Redesigning a helix-and-strand minibinder against an acyltransferase

The target is UDP-3-O-(3-hydroxymyristoyl)glucosamine N-acyltransferase from Acidobacteriota, an enzyme of lipid A biosynthesis; the chain shown may be one domain of it. The binder is a minibinder of 81 residues. Structures and binding changes alike are a computational model's predictions, not observations.

Target sequence: MIGGDGFGYTLAGDRYQKFPQIGGVEIEDDVEIGANCCIDRAALGVTRIGEGTKLDNLVHVAHNCLIGRHVVVAAQTGFSGSVTVGDYAVIGGQVGVGEKARIDSKAVVGGKAGILTGQRITAGEPVWGIPARPLRQHLKGLAQVARLTATNQELRELRKKVAELESAQRRG

Starting binder sequence: MSQSMRGYLTRRAVALGGRVTVRKKALIFEFGGDTLVVRKDSPRQARKMYELLQKMSGDLTEEEKRREFKKLAEEFEKENN

In silico complex, binder last:
């Protein structure tokens, strides 16, 4: 019912055992947190949400996340453990953020982007992942990606033939 | 009000489907269309809110939760005016 301890297990022999979560949660002034958010306690230390930050509904902030000041996070975004988010970052909805990722101050993350474990997102151009496209165009793109191995092989063979032709010309 | 109490009340309330806004002098809780204001300088209000959230986390129906929440919201409104 209440958002509980963070997700932490250690493998002991052939079974997972729960790692105790005994830290706290700190929430600064002017923070707004939407319905059905889960904010996990830290394992040690704190999970923190900085002043002025606005979390939309259904956001998960896992153990030991440090969410900065004046961050906005749209609905259904999830932060895995120990994520750091800098001040004034703007994070879209349904974003998945891998464990220990770092989102720098003022970074902009578009909705449905996937951020890998340990990835650093710097400020600058907004980052994005998988924008919707007309279905036919999307399927055509997938087919082209599937051919890349064959295309690369053909390119290597052509480069060999060009080198052979260049060698023949030099002897002539 | 300590960060520990603020954190606890907030985590409990949002998990139950409420929304929480943290202001300089108060926490504002919204649940079931009602608004409940807990002053940070009132240990009594914090304790009553703690007790309410404990009760709402138990075996109450959603209608019973709304009724209990509304009752405390009205009580605190009178105190805060």
């Amino acid at each position: 019912m209440i958002g509980g301890d963070g997700f932490g297990y250690t493998l002991a022999g052939d079974r997972y055992q729960k790692f105790p979560q005994i830290g706290g949660v700190e929430i600064e002034d002017d923070v707004e947190i939407g319905a059905n958010c889960c904010i996990d306690r830290a394992a040690l230390g704190v999970t923190r949400i900085g002043e002025g930050t606005k979390l939309d509904n259904l956001v998960h902030v896992a153990h030991n996340c440090l969410i900065g000041r004046h961050v906005v996070v749209a609905a259904q975004t999830g932060f895995s453990g120990s994520v750091t988010v800098g001040d004034y970052a703007v994070i879209g909805g349904q974003v998945g953020v891998g464990e220990k990722a770092r989102i720098d101050s003022k970074a902009v993350v578009g909705g449905k982007a996937g951020i890998l474990t340990g990835q650093r997102i710097t400020a600058g151009e907004p980052v994005w992942g998988i924008p919707a496209r007309p279905l036919r165009q999307h399927l055509k793109g997938l087919a082209q990606v599937a051919r890349l191995t064959a295309t690369n092989q053909e390119l290597r063979e052509l480069r060999k033939k060009v080198a052979e032709l260049e060698s023949a010309q030099r002897r002539g | 009000m300590s960060q520990s109490m603020r954190g606890y009340l907030t985590r409990r309330a949002v998990a139950l489907g409420g929304r929480v806004t943290v202001r300089k002098k108060a926490l504002i809780f919204e649940f079931g269309g009602d608004t409940l204001v807990v002053r940070k300088d009132s240990p009594r209000q914090a304790r009553k809110m703690y007790e309410l959230l404990q009760k709402m986390s138990g075996d109450l129906t959603e209608e019973e939760k709304r009724r209990e929440f509304k009752k405390l919201a009205e009580e605190f409104e009178k105190e805060n005016n």

The site on the target combined short strands (V25 to I27, D30 to I33) with loops carrying I2, G3, G4, E28, D29, G34 to C37, I39, D40, R41, L55 and N57. It was rich in acidic side chains, with hydrophobic patches between them and one nearby arginine, R41. The binder met it with its first helix and the strand that followed. On the helix, Q3 and R6 reached the backbone of target I27, R6 also paired with D29, T10 lay against I27, and V14 covered I33 and C37. On the strand, V20 and V22 made backbone hydrogen bonds with target residues I33, D30 and V31. Binder R23 and K40, both in loops, formed salt bridges with D30 and D29. Each variant below was compared with the reference, the best design up to that point.

1. The first variant carried R11D, a substitution in the middle of helix 1. It is predicted to be severely damaging, and the starting design remained the reference. R11 had hydrogen-bonded to the backbone of target G3, G4 and I39 and lain along V25 and R41, despite sharing a charge with R41. With D11 the model settled on no reliable placement, so the new contacts cannot be read. A likely reason is that aspartate is too short to span the same contacts, and its negative charge is a poor match for an acidic site.

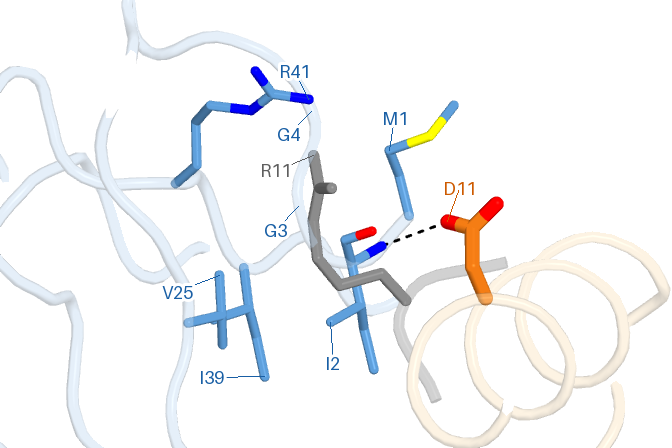
Close-up of R11D, with the old side chain in gray, the new one in orange and target residues including G3, G4, V25, I39 and R41 in blue. Each close-up shows one of several predicted models, with close polar atoms joined by dashes; the text follows the consensus of the predictions, so the two can differ.

2. T10V replaced a polar helix 1 residue with a hydrophobic one of similar size. Predicted affinity increased, and V10 was carried forward into the reference. T10 had already rested against target I27, and V10 kept that contact; binder V22, on the strand, also came to lie against V31. The gain probably reflects a better match of polarity, since valine offers I27 a methyl group where threonine had a hydroxyl.

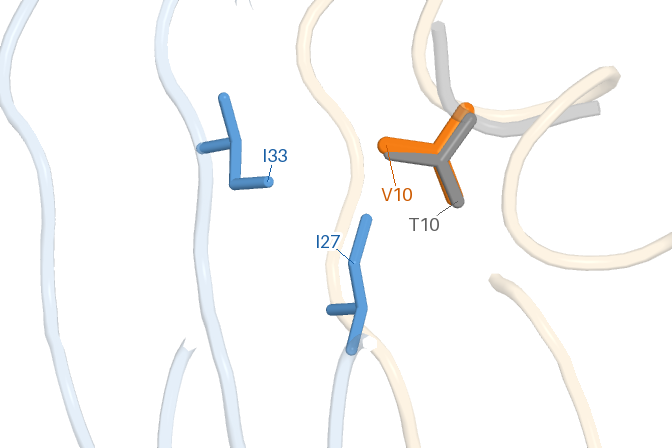
Close-up of T10V beside target residues I27 and I33.

3. S4E placed a negative charge near the start of helix 1. The substitution is predicted to be tolerated, with binding essentially unchanged, and the reference stayed as it was. Neither S4 nor E4 held a lasting contact with the target, which probably explains why so large a change in chemistry mattered so little.

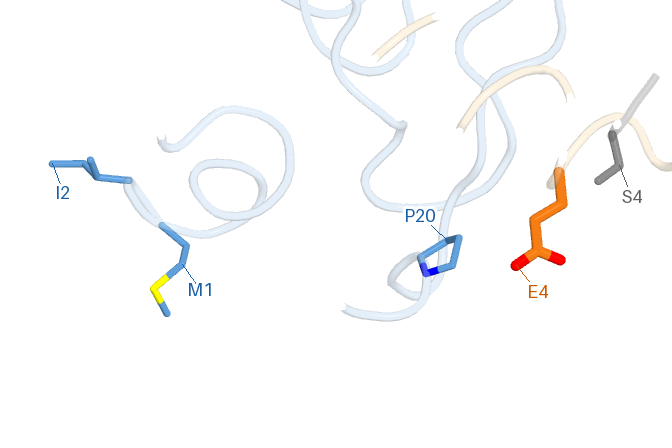
Close-up of S4E, with target residues M1, I2 and P20 the nearest drawn.

4. K40E reversed the charge of a loop residue. It is predicted to diminish binding greatly, and K40 was retained. The lysine had formed a salt bridge with target D29, whereas E40 found no stable partner. Binder V22 also lost its contacts with D29 and V31, and R23 ended up near the like-charged K54 of the target. The simplest inference is that glutamate is repelled by the aspartate that lysine had attracted.

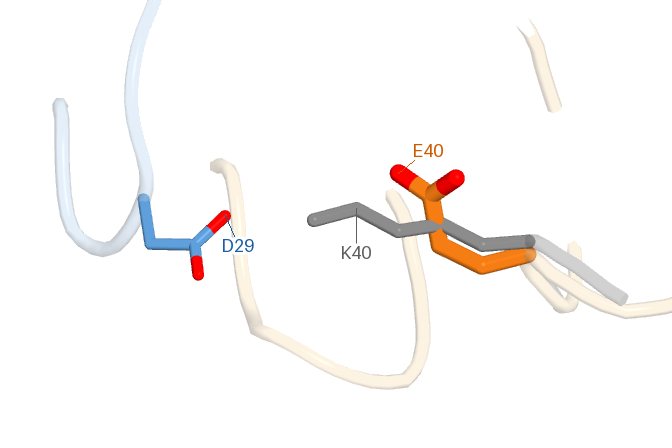
Close-up of K40E at target residue D29.

5. V20N put a polar side chain into the binder's first strand. The model expects a severe loss of binding, so V20 was kept. V20 had paired with target I33 through hydrogen bonds between the two backbones, but the variant gave no dependable pose in which to look for them. Those bonds do not depend directly on the side chain; perhaps asparagine, which favors strands less than valine does, weakened the strand itself.

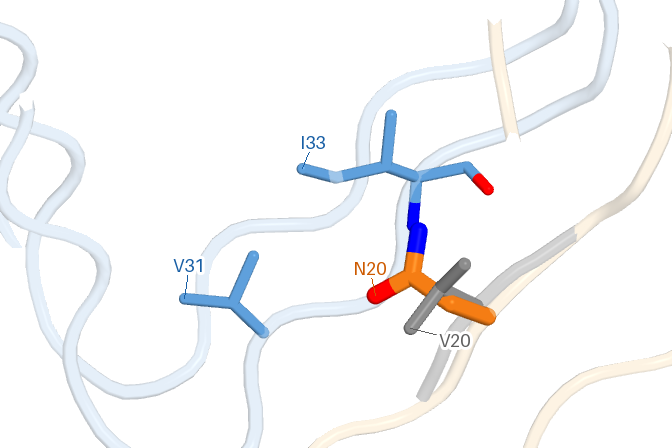
Close-up of V20N, the variant laid onto the earlier design's pose, near target residues V31 and I33.

6. R11Q returned to the middle of helix 1 with an uncharged but still polar side chain. Predicted affinity decreased sharply, and R11 stayed. In the reference, R11 touched V25 and I39 and hydrogen-bonded to the backbone of I39. Q11 preserved both the bond and the contact with I39 but lost V25, while V22 came away from V31. Glutamine is shorter than arginine and has no charge, so lost reach is a plausible cause, though the contacts alone hardly account for so large a fall.

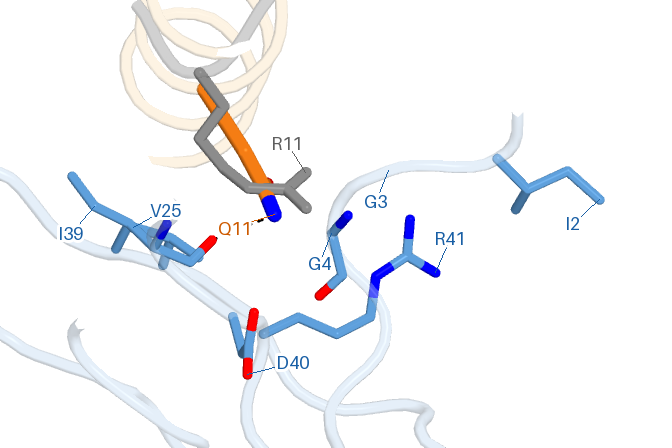
Close-up of R11Q among target residues including V25, I39 and R41.

7. R11S/A15H/G17Y changed two helix 1 positions and the loop just after them. The combination is predicted to be highly damaging, and none of it was adopted. R11 had its contacts with V25 and I39, A15 sat lightly near N36 and C37, and G17 grazed A35 and N36. No trustworthy placement emerged for the three new residues. Serine is too short to replace arginine's reach, and histidine and tyrosine add bulk, but the share of each in the loss cannot be separated.

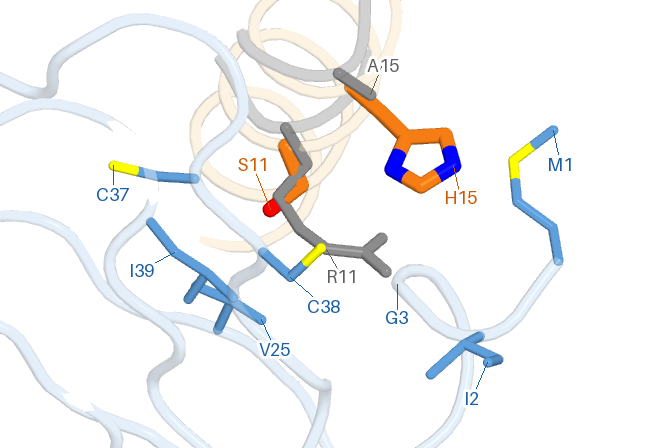
Close-up of R11S and A15H, with target residues including I2, V25, C37 and I39.

8. G7A added a single methyl group to helix 1. This substitution is predicted to boost binding, and A7 joined V10 in the reference. G7 had made only slight contact with target I27; A7 rested against V25. V22 lost its contact with V31, evidently without cancelling the benefit. The added hydrophobic contact is a likely reason, and alanine also favors a helix more than glycine does.

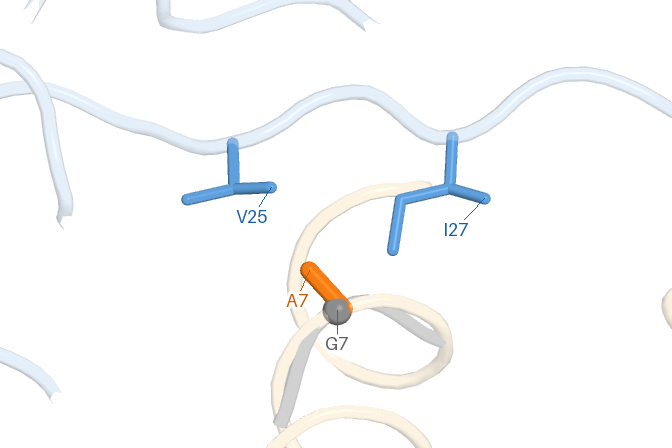
Close-up of G7A beside target residues V25 and I27.

9. Y8E/G18N/L36I combined a helix 1 position, a loop position and a residue in strand 3. Predicted affinity increased, and all three substitutions were carried forward. E8 came close to target R41, where Y8 had held nothing steady; N18 kept the same light contacts as G18, from I33 to N36; position 36 did not touch the target before or after. Elsewhere, binder R19 gained a salt bridge with E32 while giving up A35 and its hydrogen bond to N57. Opposite charges at E8 and R41 may have helped, but the three were never tested apart.

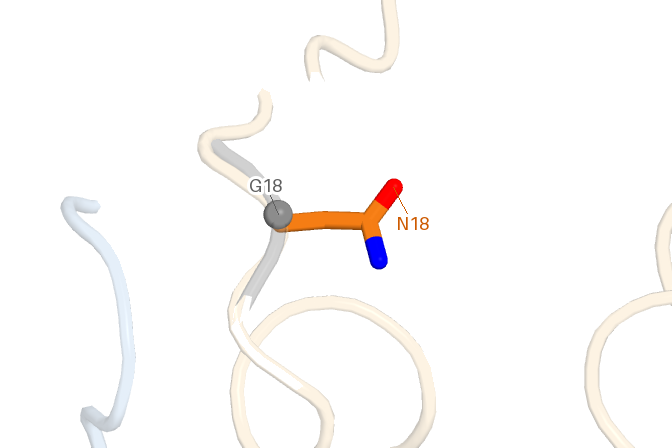
Close-up of G18N, with no target residue near enough to be drawn.

10. Q3Y/R6V/E8A altered three positions along helix 1. The variant is predicted to diminish binding severely, and the reference was unchanged. Y3 still lay against target E26 but lost Q3's hydrogen bond to the backbone of I27. V6 kept none of R6's contacts: the bond to I27's backbone, the packing there and the salt bridge with D29. A8 lost the slight approach to R41. A new hydrogen bond from R19 to N57 did not make up for this. Valine can neither carry arginine's charge nor match its length, yet the blame cannot be divided among the three.

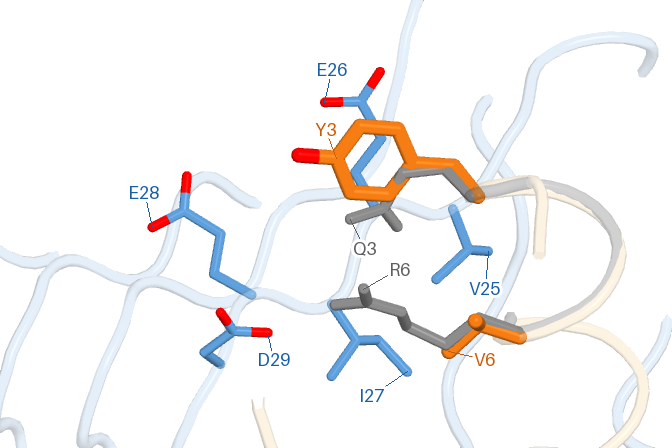
Close-up of Q3Y and R6V near target residues E26, I27 and D29.

11. A15F put a large aromatic ring near the end of helix 1. It is predicted to be tolerated, leaving binding about level, and A15 was retained. A15 had only brushed N36 and C37; F15 lay against M1 and I2, and its backbone hydrogen-bonded to N36. These extra contacts brought no predicted gain, and the contacts do not show what offset them.

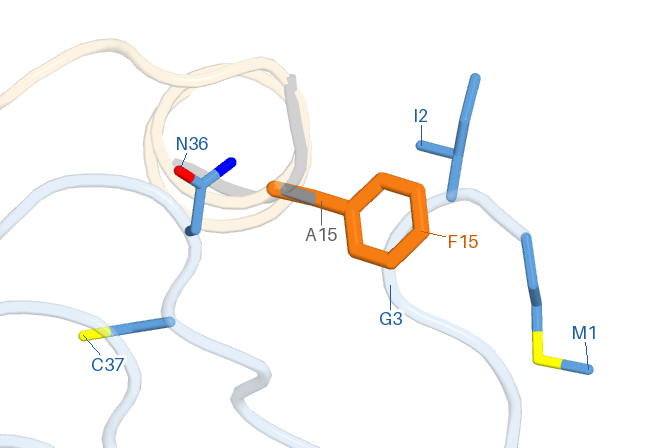
Close-up of A15F among target residues M1, I2, N36 and C37.

12. A7Y/R11F/V20M enlarged one helix position, removed the charge from another and changed the strand. Binding is predicted to suffer heavily, and all three substitutions were dropped. In the reference, A7 touched V25, R11 bonded to the backbone of G4 and I39, and V20 paired with I33. The model gave no firm position for any replacement. Phenylalanine cannot form arginine's side-chain hydrogen bonds, but the effects of the three remain entangled.

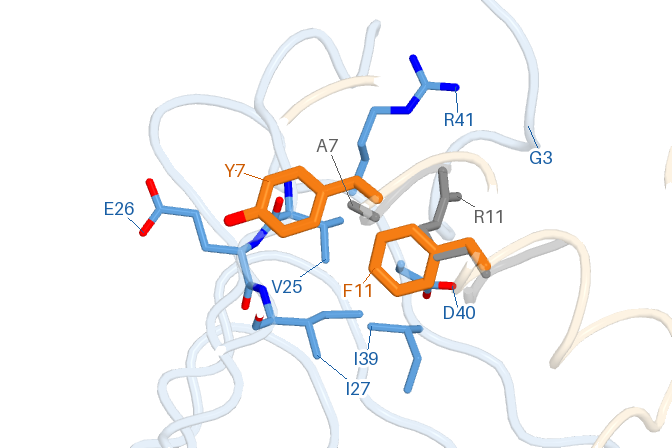
Close-up of A7Y and R11F, the variant laid onto the earlier design's pose, with target residues including V25, I27 and I39.

13. L16I exchanged one hydrophobic side chain for another of equal size at the end of helix 1. The change is predicted to be neutral, and L16 stayed. L16 had met only N36, and lightly; I16 rested against I2, and R19 gained a salt bridge with D56. Such a conservative swap might be expected to do little, although the contacts do not explain why these additions counted for nothing.

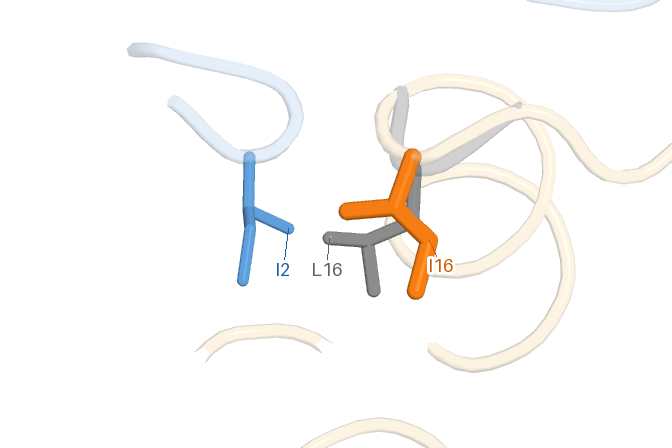
Close-up of L16I at target residue I2.

14. R11A cut the helix 1 arginine back to a methyl group. It is predicted to be damaging, though less so than the earlier substitutions at this position, and R11 was kept. The hydrogen bonds to the backbone of G4 and I39 disappeared, along with the packing on V25, leaving A11 a faint contact with G3 and I39. R19 regained its hydrogen bond to N57. Alanine's lack of reach and polarity fits the loss; why it fared better than glutamine is not evident from the contacts.

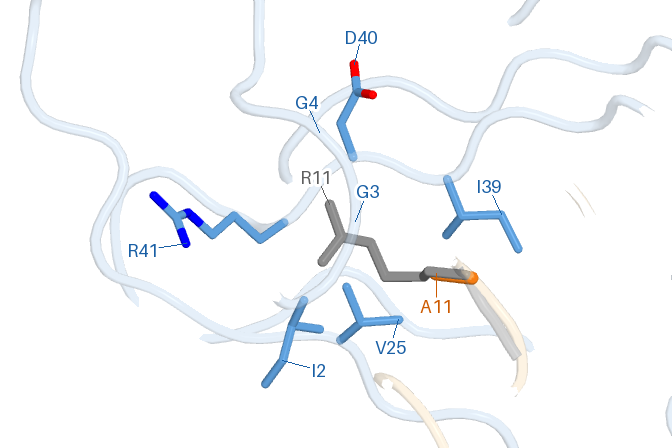
Close-up of R11A among target residues including G4, V25, I39 and R41.

15. K65R swapped one positively charged residue for another in helix 3. It is predicted to be tolerated, with no meaningful change, and K65 remained. Neither side chain had a steady contact with the target, and the charge was the same, so a flat result is unsurprising.

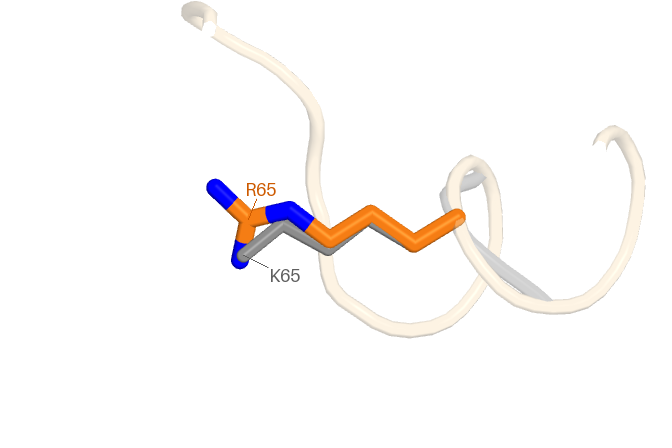
Close-up of K65R, with no target residue near enough to be drawn.

16. G17A added one methyl group in the loop between helix 1 and the first strand. Predicted affinity decreased greatly, and G17 was retained. A17 still skimmed A35, and N18 gained a backbone hydrogen bond with A35, but V14 lost C37 and R19 lost its salt bridge with E32. Glycine allows backbone shapes that alanine resists, so the loop may have shifted and disturbed its neighbors.

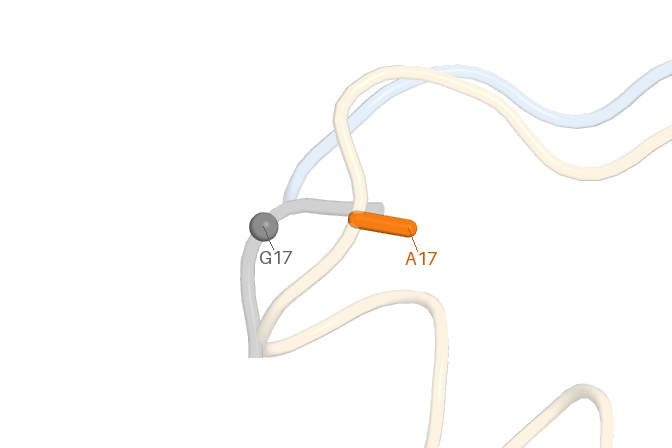
Close-up of G17A, the old binder laid onto the new pose, with no target residue near enough to be drawn.

The best design overall was the reference left by variant 9, carrying T10V, G7A and Y8E/G18N/L36I. It is predicted to bind far better than the starting design.

Final binder sequence: MSQSMRAELVRRAVALGNRVTVRKKALIFEFGGDTIVVRKDSPRQARKMYELLQKMSGDLTEEEKRREFKKLAEEFEKENN

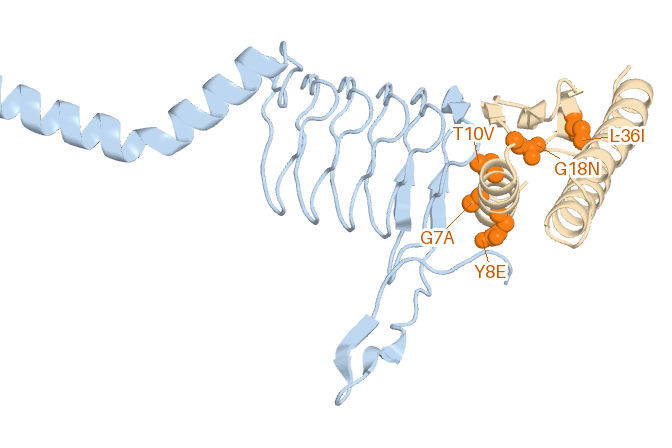
The whole final complex, with the target in pale blue, the binder in pale orange and the side chains that differ from the start as orange spheres.

What this target wants from a binder, as far as the predictions go, is a helix that alternates small hydrophobic residues with long polar ones, followed by a well-formed strand. The predictions favor valine at 10 against I27 and alanine at 7 against V25. They favor arginine at 11 most consistently: aspartate, glutamine and alanine each lowered predicted binding alone, and serine and phenylalanine appeared only in losing combinations. Reach together with hydrogen bonding to the backbone of G4 and I39 seems to be what matters there.

Positive charge suits the acidic rim. K40 facing D29 is the clearest case; R6 at D29, R19 at E32 and R23 at D30 fit the same pattern, but were not tested singly. Valine at 20 is favored over asparagine, and glycine at 17 over alanine. Glutamate at 8, near R41, belonged to a successful combination, so its own value is unproven. Positions 4 and 65, away from steady contact, tolerated change, as did 15 and 16 when altered alone. The predictions advise against negative charge facing D29, shortened side chains at 11, and added bulk in the loop at 17.